Mutating a minibinder against the phosphocarrier protein HPr

The target is the phosphocarrier protein HPr.

Target sequence: MEKNVTIINETGLHARPASMFVKKASEFKSSVELIHNGEKVNAKSIMGIMKLGLAKGTEVTIVTNGEDEELALNSMVELVENGFGEK

Starting binder: SKRRRRIIREIEGDKEAIRLLRKEKDQYVRKLARSTSKGERRSLIKFIRGNKAFARKVIKKLKRAIRELKRA

The predicted pose of the binder on its target:
Amino acid sequence: MEKNVTIINETGLHARPASMFVKKASEFKSSVELIHNGEKVNAKSIMGIMKLGLAKGTEVTIVTNGEDEELALNSMVELVENGFGEK
Amino acid sequence: SKRRRRIIREIEGDKEAIRLLRKEKDQYVRKLARSTSKGERRSLIKFIRGNKAFARKVIKKLKRAIRELKRA
Repeated sequence: MEKNVTIINETGLHARPASMFVKKASEFKSSVELIHNGEKVNAKSIMGIMKLGLAKGTEVTIVTNGEDEELALNSMVELVENGFGEK
Repeated sequence: SKRRRRIIREIEGDKEAIRLLRKEKDQYVRKLARSTSKGERRSLIKFIRGNKAFARKVIKKLKRAIRELKRA
């Protein structure tokens, strides 16, 4: 399954949001990947996510595949759309 | 205060990122120890070096956040 989302928090996918993203992705049995500009990155890898260094306003595709892929996708999308708890 | 709570969350996030970077580095080190492919070994060494560099950057950020908290 897959969905496009836009990064909305000011800090983007840096240390704290990146660790939150990786920890959430790791809760699921399904594979979780981010795609940006054709680059596919394992969302369960902190180094992979931080290397992307995605900024506010960036559109990415979240891809999930496995037995809990729908729950994984919905959870990851919600985390991004809530700005990683930044208000 | 909101500022103080934001800084505390940032510190906690930096610490968790460092923990995850260390865990991932340790996994790559173990894989390198049992790898016999020249190409795979070269790739693993590159990942380990990059991981250490990221960890240093996050440690710097953590130290700045701790100093900011002391002033808050």

Every structure and every effect on binding here is computed rather than measured.

Round 1. Do the binder mutations A17->V and F54->M bring a gain in affinity?

Result: Yes, predicted affinity improves, and this becomes the baseline. A17 touches only target A15, while V17 also reaches I46 and M50, probably filling hydrophobic space. M54 keeps the phenylalanine's contacts with target M47, M50 and K51. Either mutation could contribute.

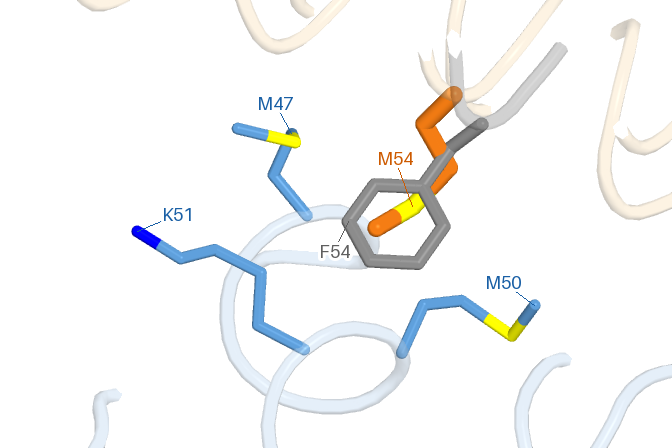
F54->M beside target M47, M50 and K51, with the old side chain gray, the new one orange and target residues blue. The close-ups each come from a single predicted structure, whose polar contacts are dashed; a bond that most other predictions lack is treated as absent in the text.

Round 2. Does binding get better or worse with E12->Q, E16->F, F47->D and V58->L?

Result: Far worse, by prediction, so the baseline stays. F16 still rests on target S19 but loses the glutamate's salt bridge to target K23, a plausible cause. The other mutated positions have little or no contact to lose.

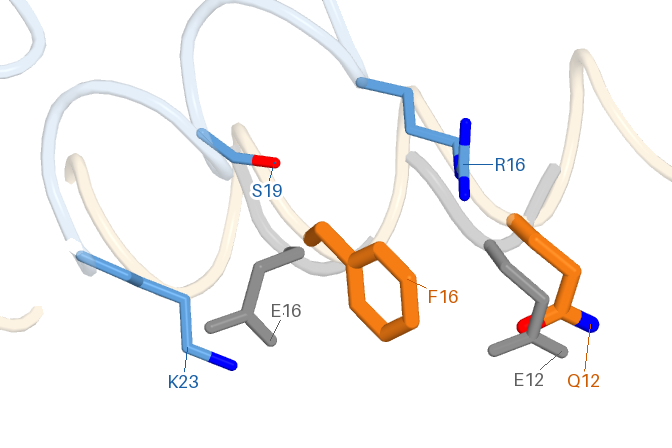
E16->F and E12->Q with target R16, S19 and K23.

Round 3. Would E24->V and G50->V leave the binder binding any differently from the baseline?

Result: Yes, much more weakly in the model, and both are dropped. E24 hydrogen-bonds to target S45 and the backbone of I46, which valine cannot do. V50 adds packing on target M47, but binder V17, L21 and M54 lose hydrophobic contacts.

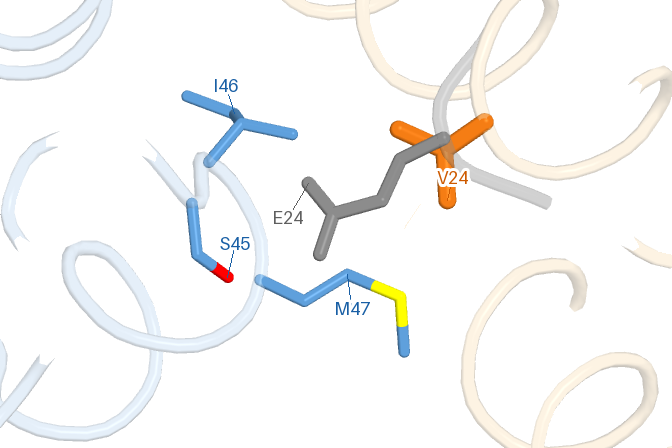
E24->V with target S45, I46 and M47.

Round 4. Is the variant with D14->H, K38->R, F47->N and N51->A a stronger binder?

Result: Yes, it is predicted to be stronger and becomes the baseline. Binder position 51 lies against target M47 before and after, and alanine may suit that greasy neighbor better than a polar amide. Positions 14 and 47 still only graze the target and 38 stays clear, so the contacts single out no cause.

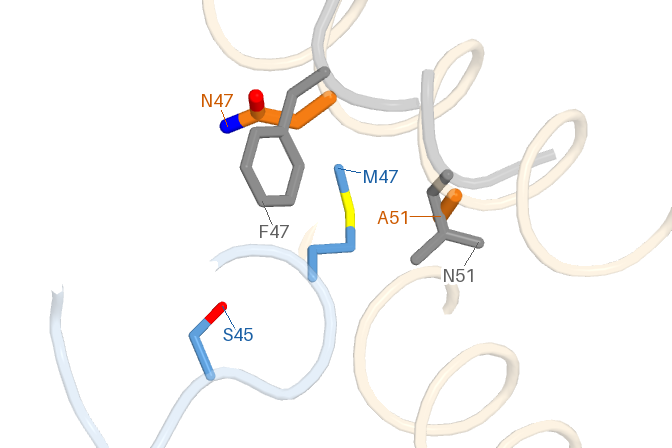
N51->A and F47->N with target S45 and M47.

Round 5. What do L21->A and L44->Y do to affinity?

Result: They leave predicted affinity about the same and are not kept. L21 packs against target I46 and M47, whereas A21 merely brushes I46, suggesting that this packing is dispensable. Binder position 44 remains outside the interface.

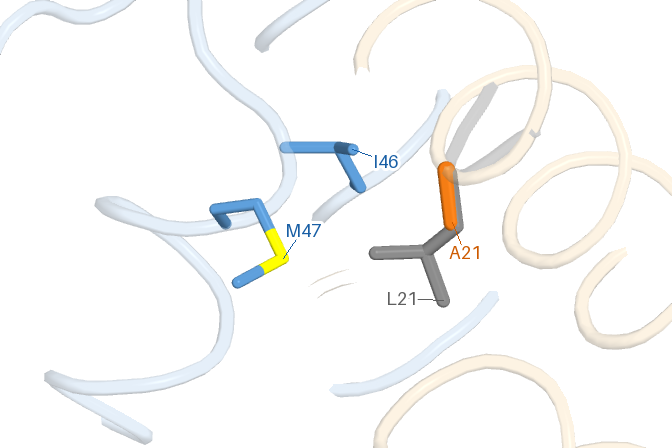
L21->A with target I46 and M47.

Round 6. Do E16->W, R19->D, L21->H and N47->I weaken the interaction?

Result: Yes, the modelled interaction weakens greatly, and the baseline stands. W16 touches target K23 but cannot form the salt bridge, a loss that may outweigh removing R19's like charge near that lysine. H21 puts a polar ring against target I46 and M47, and I47 makes no lasting contact.

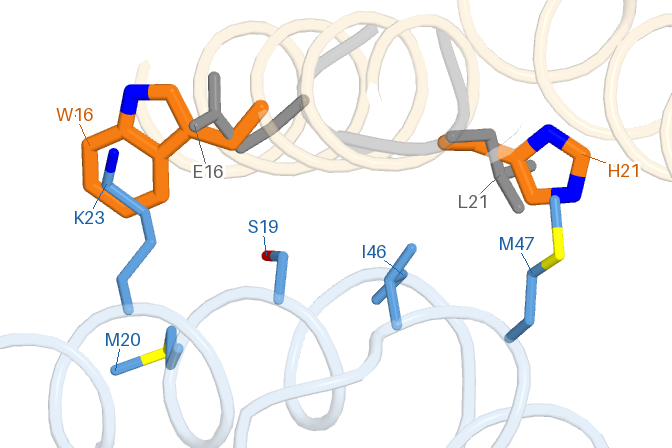
E16->W and L21->H with target S19, K23, I46 and M47.

Round 7. Do V17->A, A51->D, A53->K and M54->F increase affinity?

Result: No, computed affinity falls sharply, and none is kept. A17 gives up target I46 and M50, while D51 sets a charge against hydrophobic target M47; both are likely costs. F54 adds contact with target K51, and binder position 53 stays clear.

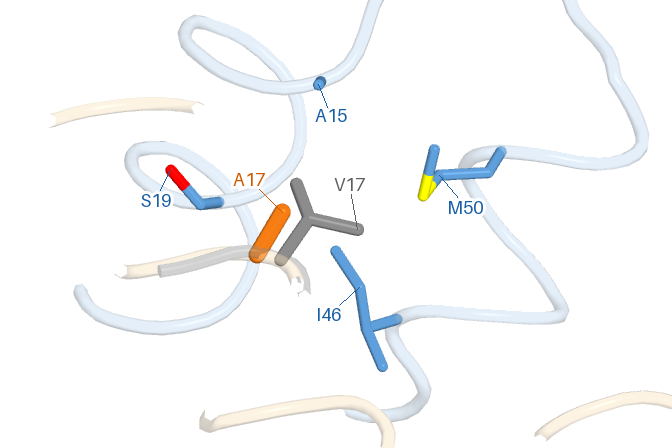
V17->A with target A15, I46 and M50.

Round 8. Is binding better or worse with G13->Q, L21->Y, E24->F and N47->F?

Result: Far worse, the prediction says, and the baseline holds. The variant cannot be placed reliably, so its contacts are unknown. Phenylalanine cannot make E24's hydrogen bonds, and glutamine may not fit where G13 skims target A15, R16 and S19.

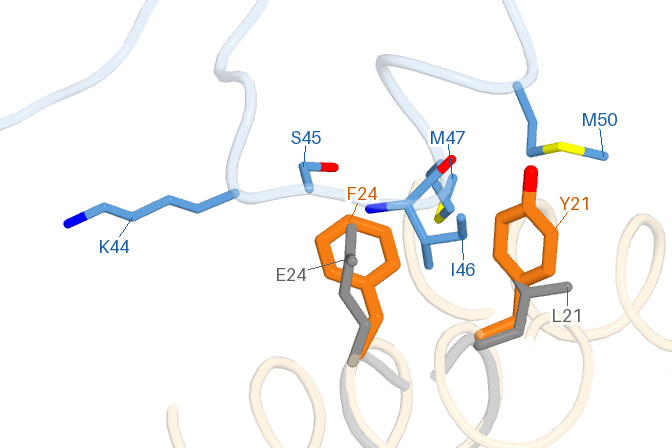
E24->F and L21->Y, laid onto the baseline's pose, with target S45, I46 and M47.

Round 9. Would V17->H and V58->I change how the binder holds the target?

Result: Yes, it is expected to bind much more weakly, so both are discarded. H17 gains a hydrogen bond to the backbone of target A15 but loses contact with target M50. Its larger, polar ring probably fits less well than valine. Binder position 58 still just grazes target M50.

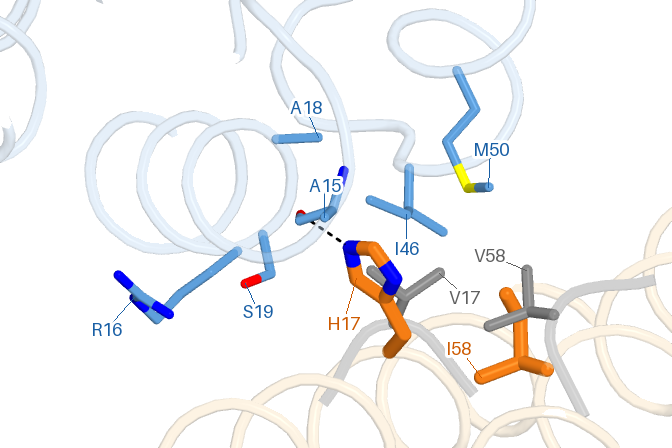
V17->H and V58->I with target A15, S19, I46 and M50.

Round 10. Do L21->V and V58->Q make a stronger binder?

Result: No, it is predicted to bind about as well, and the baseline stays. V21 preserves the leucine's contacts with target I46 and M47. Q58 only brushes target A15 and M50, which may be why its polarity is tolerated.

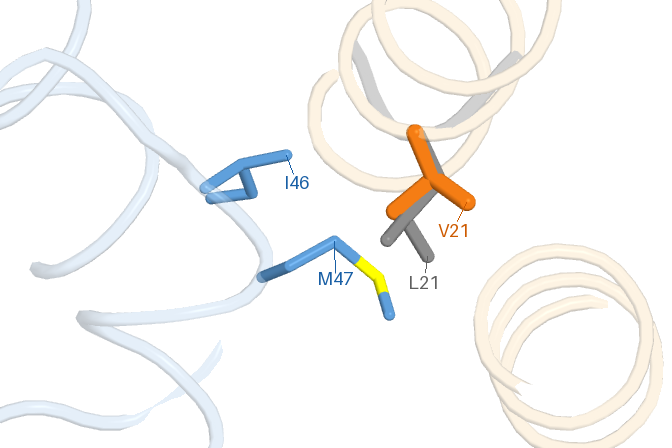
L21->V with target I46 and M47.

Round 11. What happens to affinity with R9->Q, V17->N, L20->S and L21->F?

Result: Predicted affinity drops steeply, and the set is rejected. N17 trades valine's packing for a hydrogen bond to the backbone of target A15. S20 keeps target I46 but loses S19, V22 and K23. These losses apparently outweigh F21 reaching target M50 and Q9 removing a like charge near target R16.

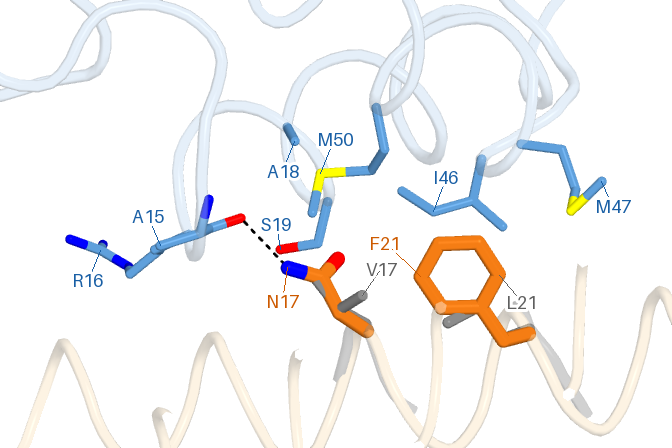
V17->N and L21->F with target A15, I46, M47 and M50.

Round 12. Is the interaction weakened by V17->I, R19->D, E24->S and G50->T?

Result: Yes, it weakens in the model, and the baseline remains. I17 retains valine's contacts, T50 presses on target M47, and D19 has no stable partner. The likeliest cost is S24, seemingly too short to make the glutamate's hydrogen bonds to target S45 and I46.

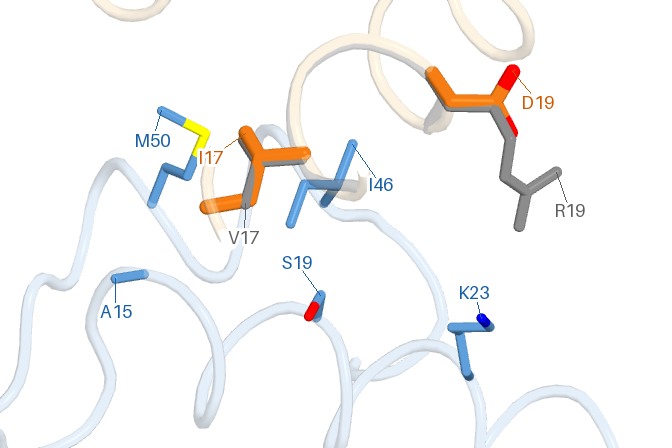
V17->I and R19->D with target A15, K23, I46 and M50.

Round 13. Are E24->Y and M54->V a gain-of-affinity pair?

Result: No, they greatly reduce predicted affinity and are dropped. V54 keeps the methionine's contacts with target M47 and M50. Y24 leans on target M47 but loses the hydrogen bonds to S45 and I46, making it the more probable cause.

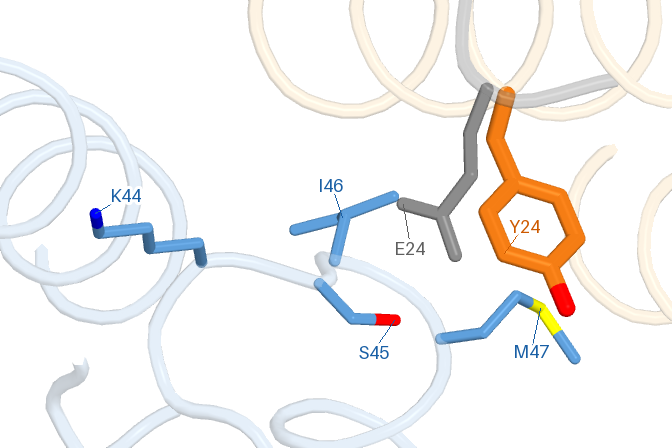
E24->Y with target S45, I46 and M47.

Round 14. Does binding improve or worsen with V17->A and R67->K?

Result: It is predicted to worsen, so the baseline stays. A17 keeps target A15 but no longer reaches I46 or M50. Binder position 67 is out of contact either way, so this is the clearest sign that valine's extra bulk matters.

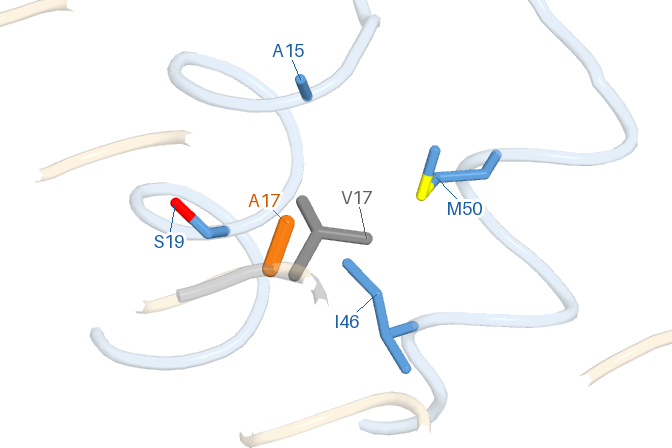
V17->A with target A15, I46 and M50.

Round 15. Would G13->W and E24->W make the binder bind any differently?

Result: Yes, far more weakly by computation, and neither is kept. No dependable pose emerges, so contacts cannot explain the outcome. Tryptophan may crowd the glycine's close approach to the target, and it lacks the glutamate's hydrogen-bond acceptors.

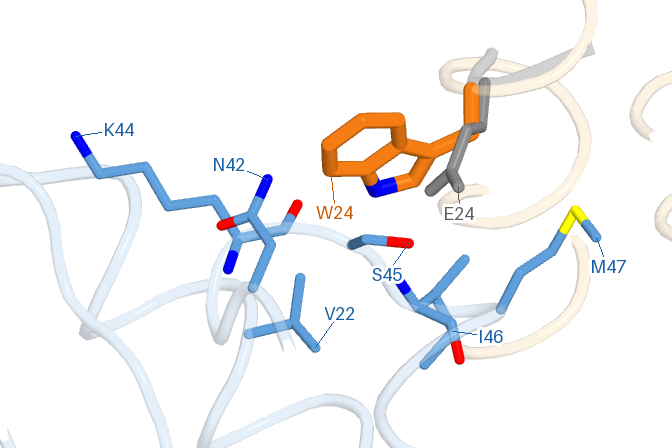
E24->W, laid onto the baseline's pose, with target K44, S45, I46 and M47.

Round 16. Is the variant with G50->D and M54->F a stronger binder?

Result: No, it is predicted to be much weaker, and the baseline stands. D50 gains a salt bridge to target K51, while F54 exchanges contact with target M47 for K51. Lost packing or a charge beside the hydrophobic patch could be responsible.

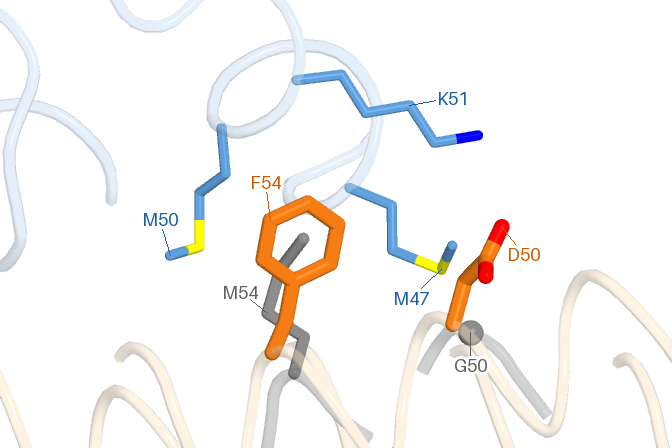
M54->F and G50->D with target M47, M50 and K51.

The best design comes from round 4 and is predicted to bind far better than the start. It carries D14->H, A17->V, K38->R, F47->N, N51->A and F54->M.

Final binder: SKRRRRIIREIEGHKEVIRLLRKEKDQYVRKLARSTSRGERRSLIKNIRGAKAMARKVIKKLKRAIRELKRA

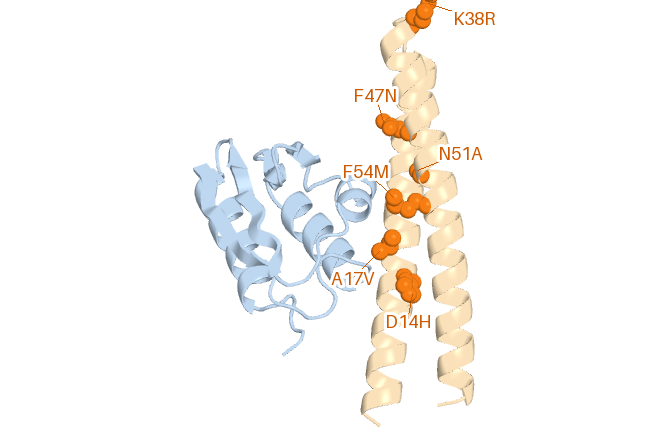
The final complex, with the target pale blue, the binder pale orange and side chains that differ from the start as orange spheres.

The predictions favor a binder that covers target A15, I46, M47 and M50 with nonpolar side chains. On the binder's first helix, that means valine at 17 rather than alanine or a polar residue, alongside L20. Position 21 tolerates smaller aliphatic residues. On the second helix, A51 and M54 cover target M47, though neither is tested alone.

The favored designs also keep binder E16, which pairs with target K23, and E24, which hydrogen-bonds to target S45 and the I46 backbone. Every variant replacing either glutamate, or enlarging binder G13 or G50, is predicted to bind more weakly, although other mutations always come along. The predictions favor avoiding those changes and keeping acidic side chains away from binder positions 50 and 51.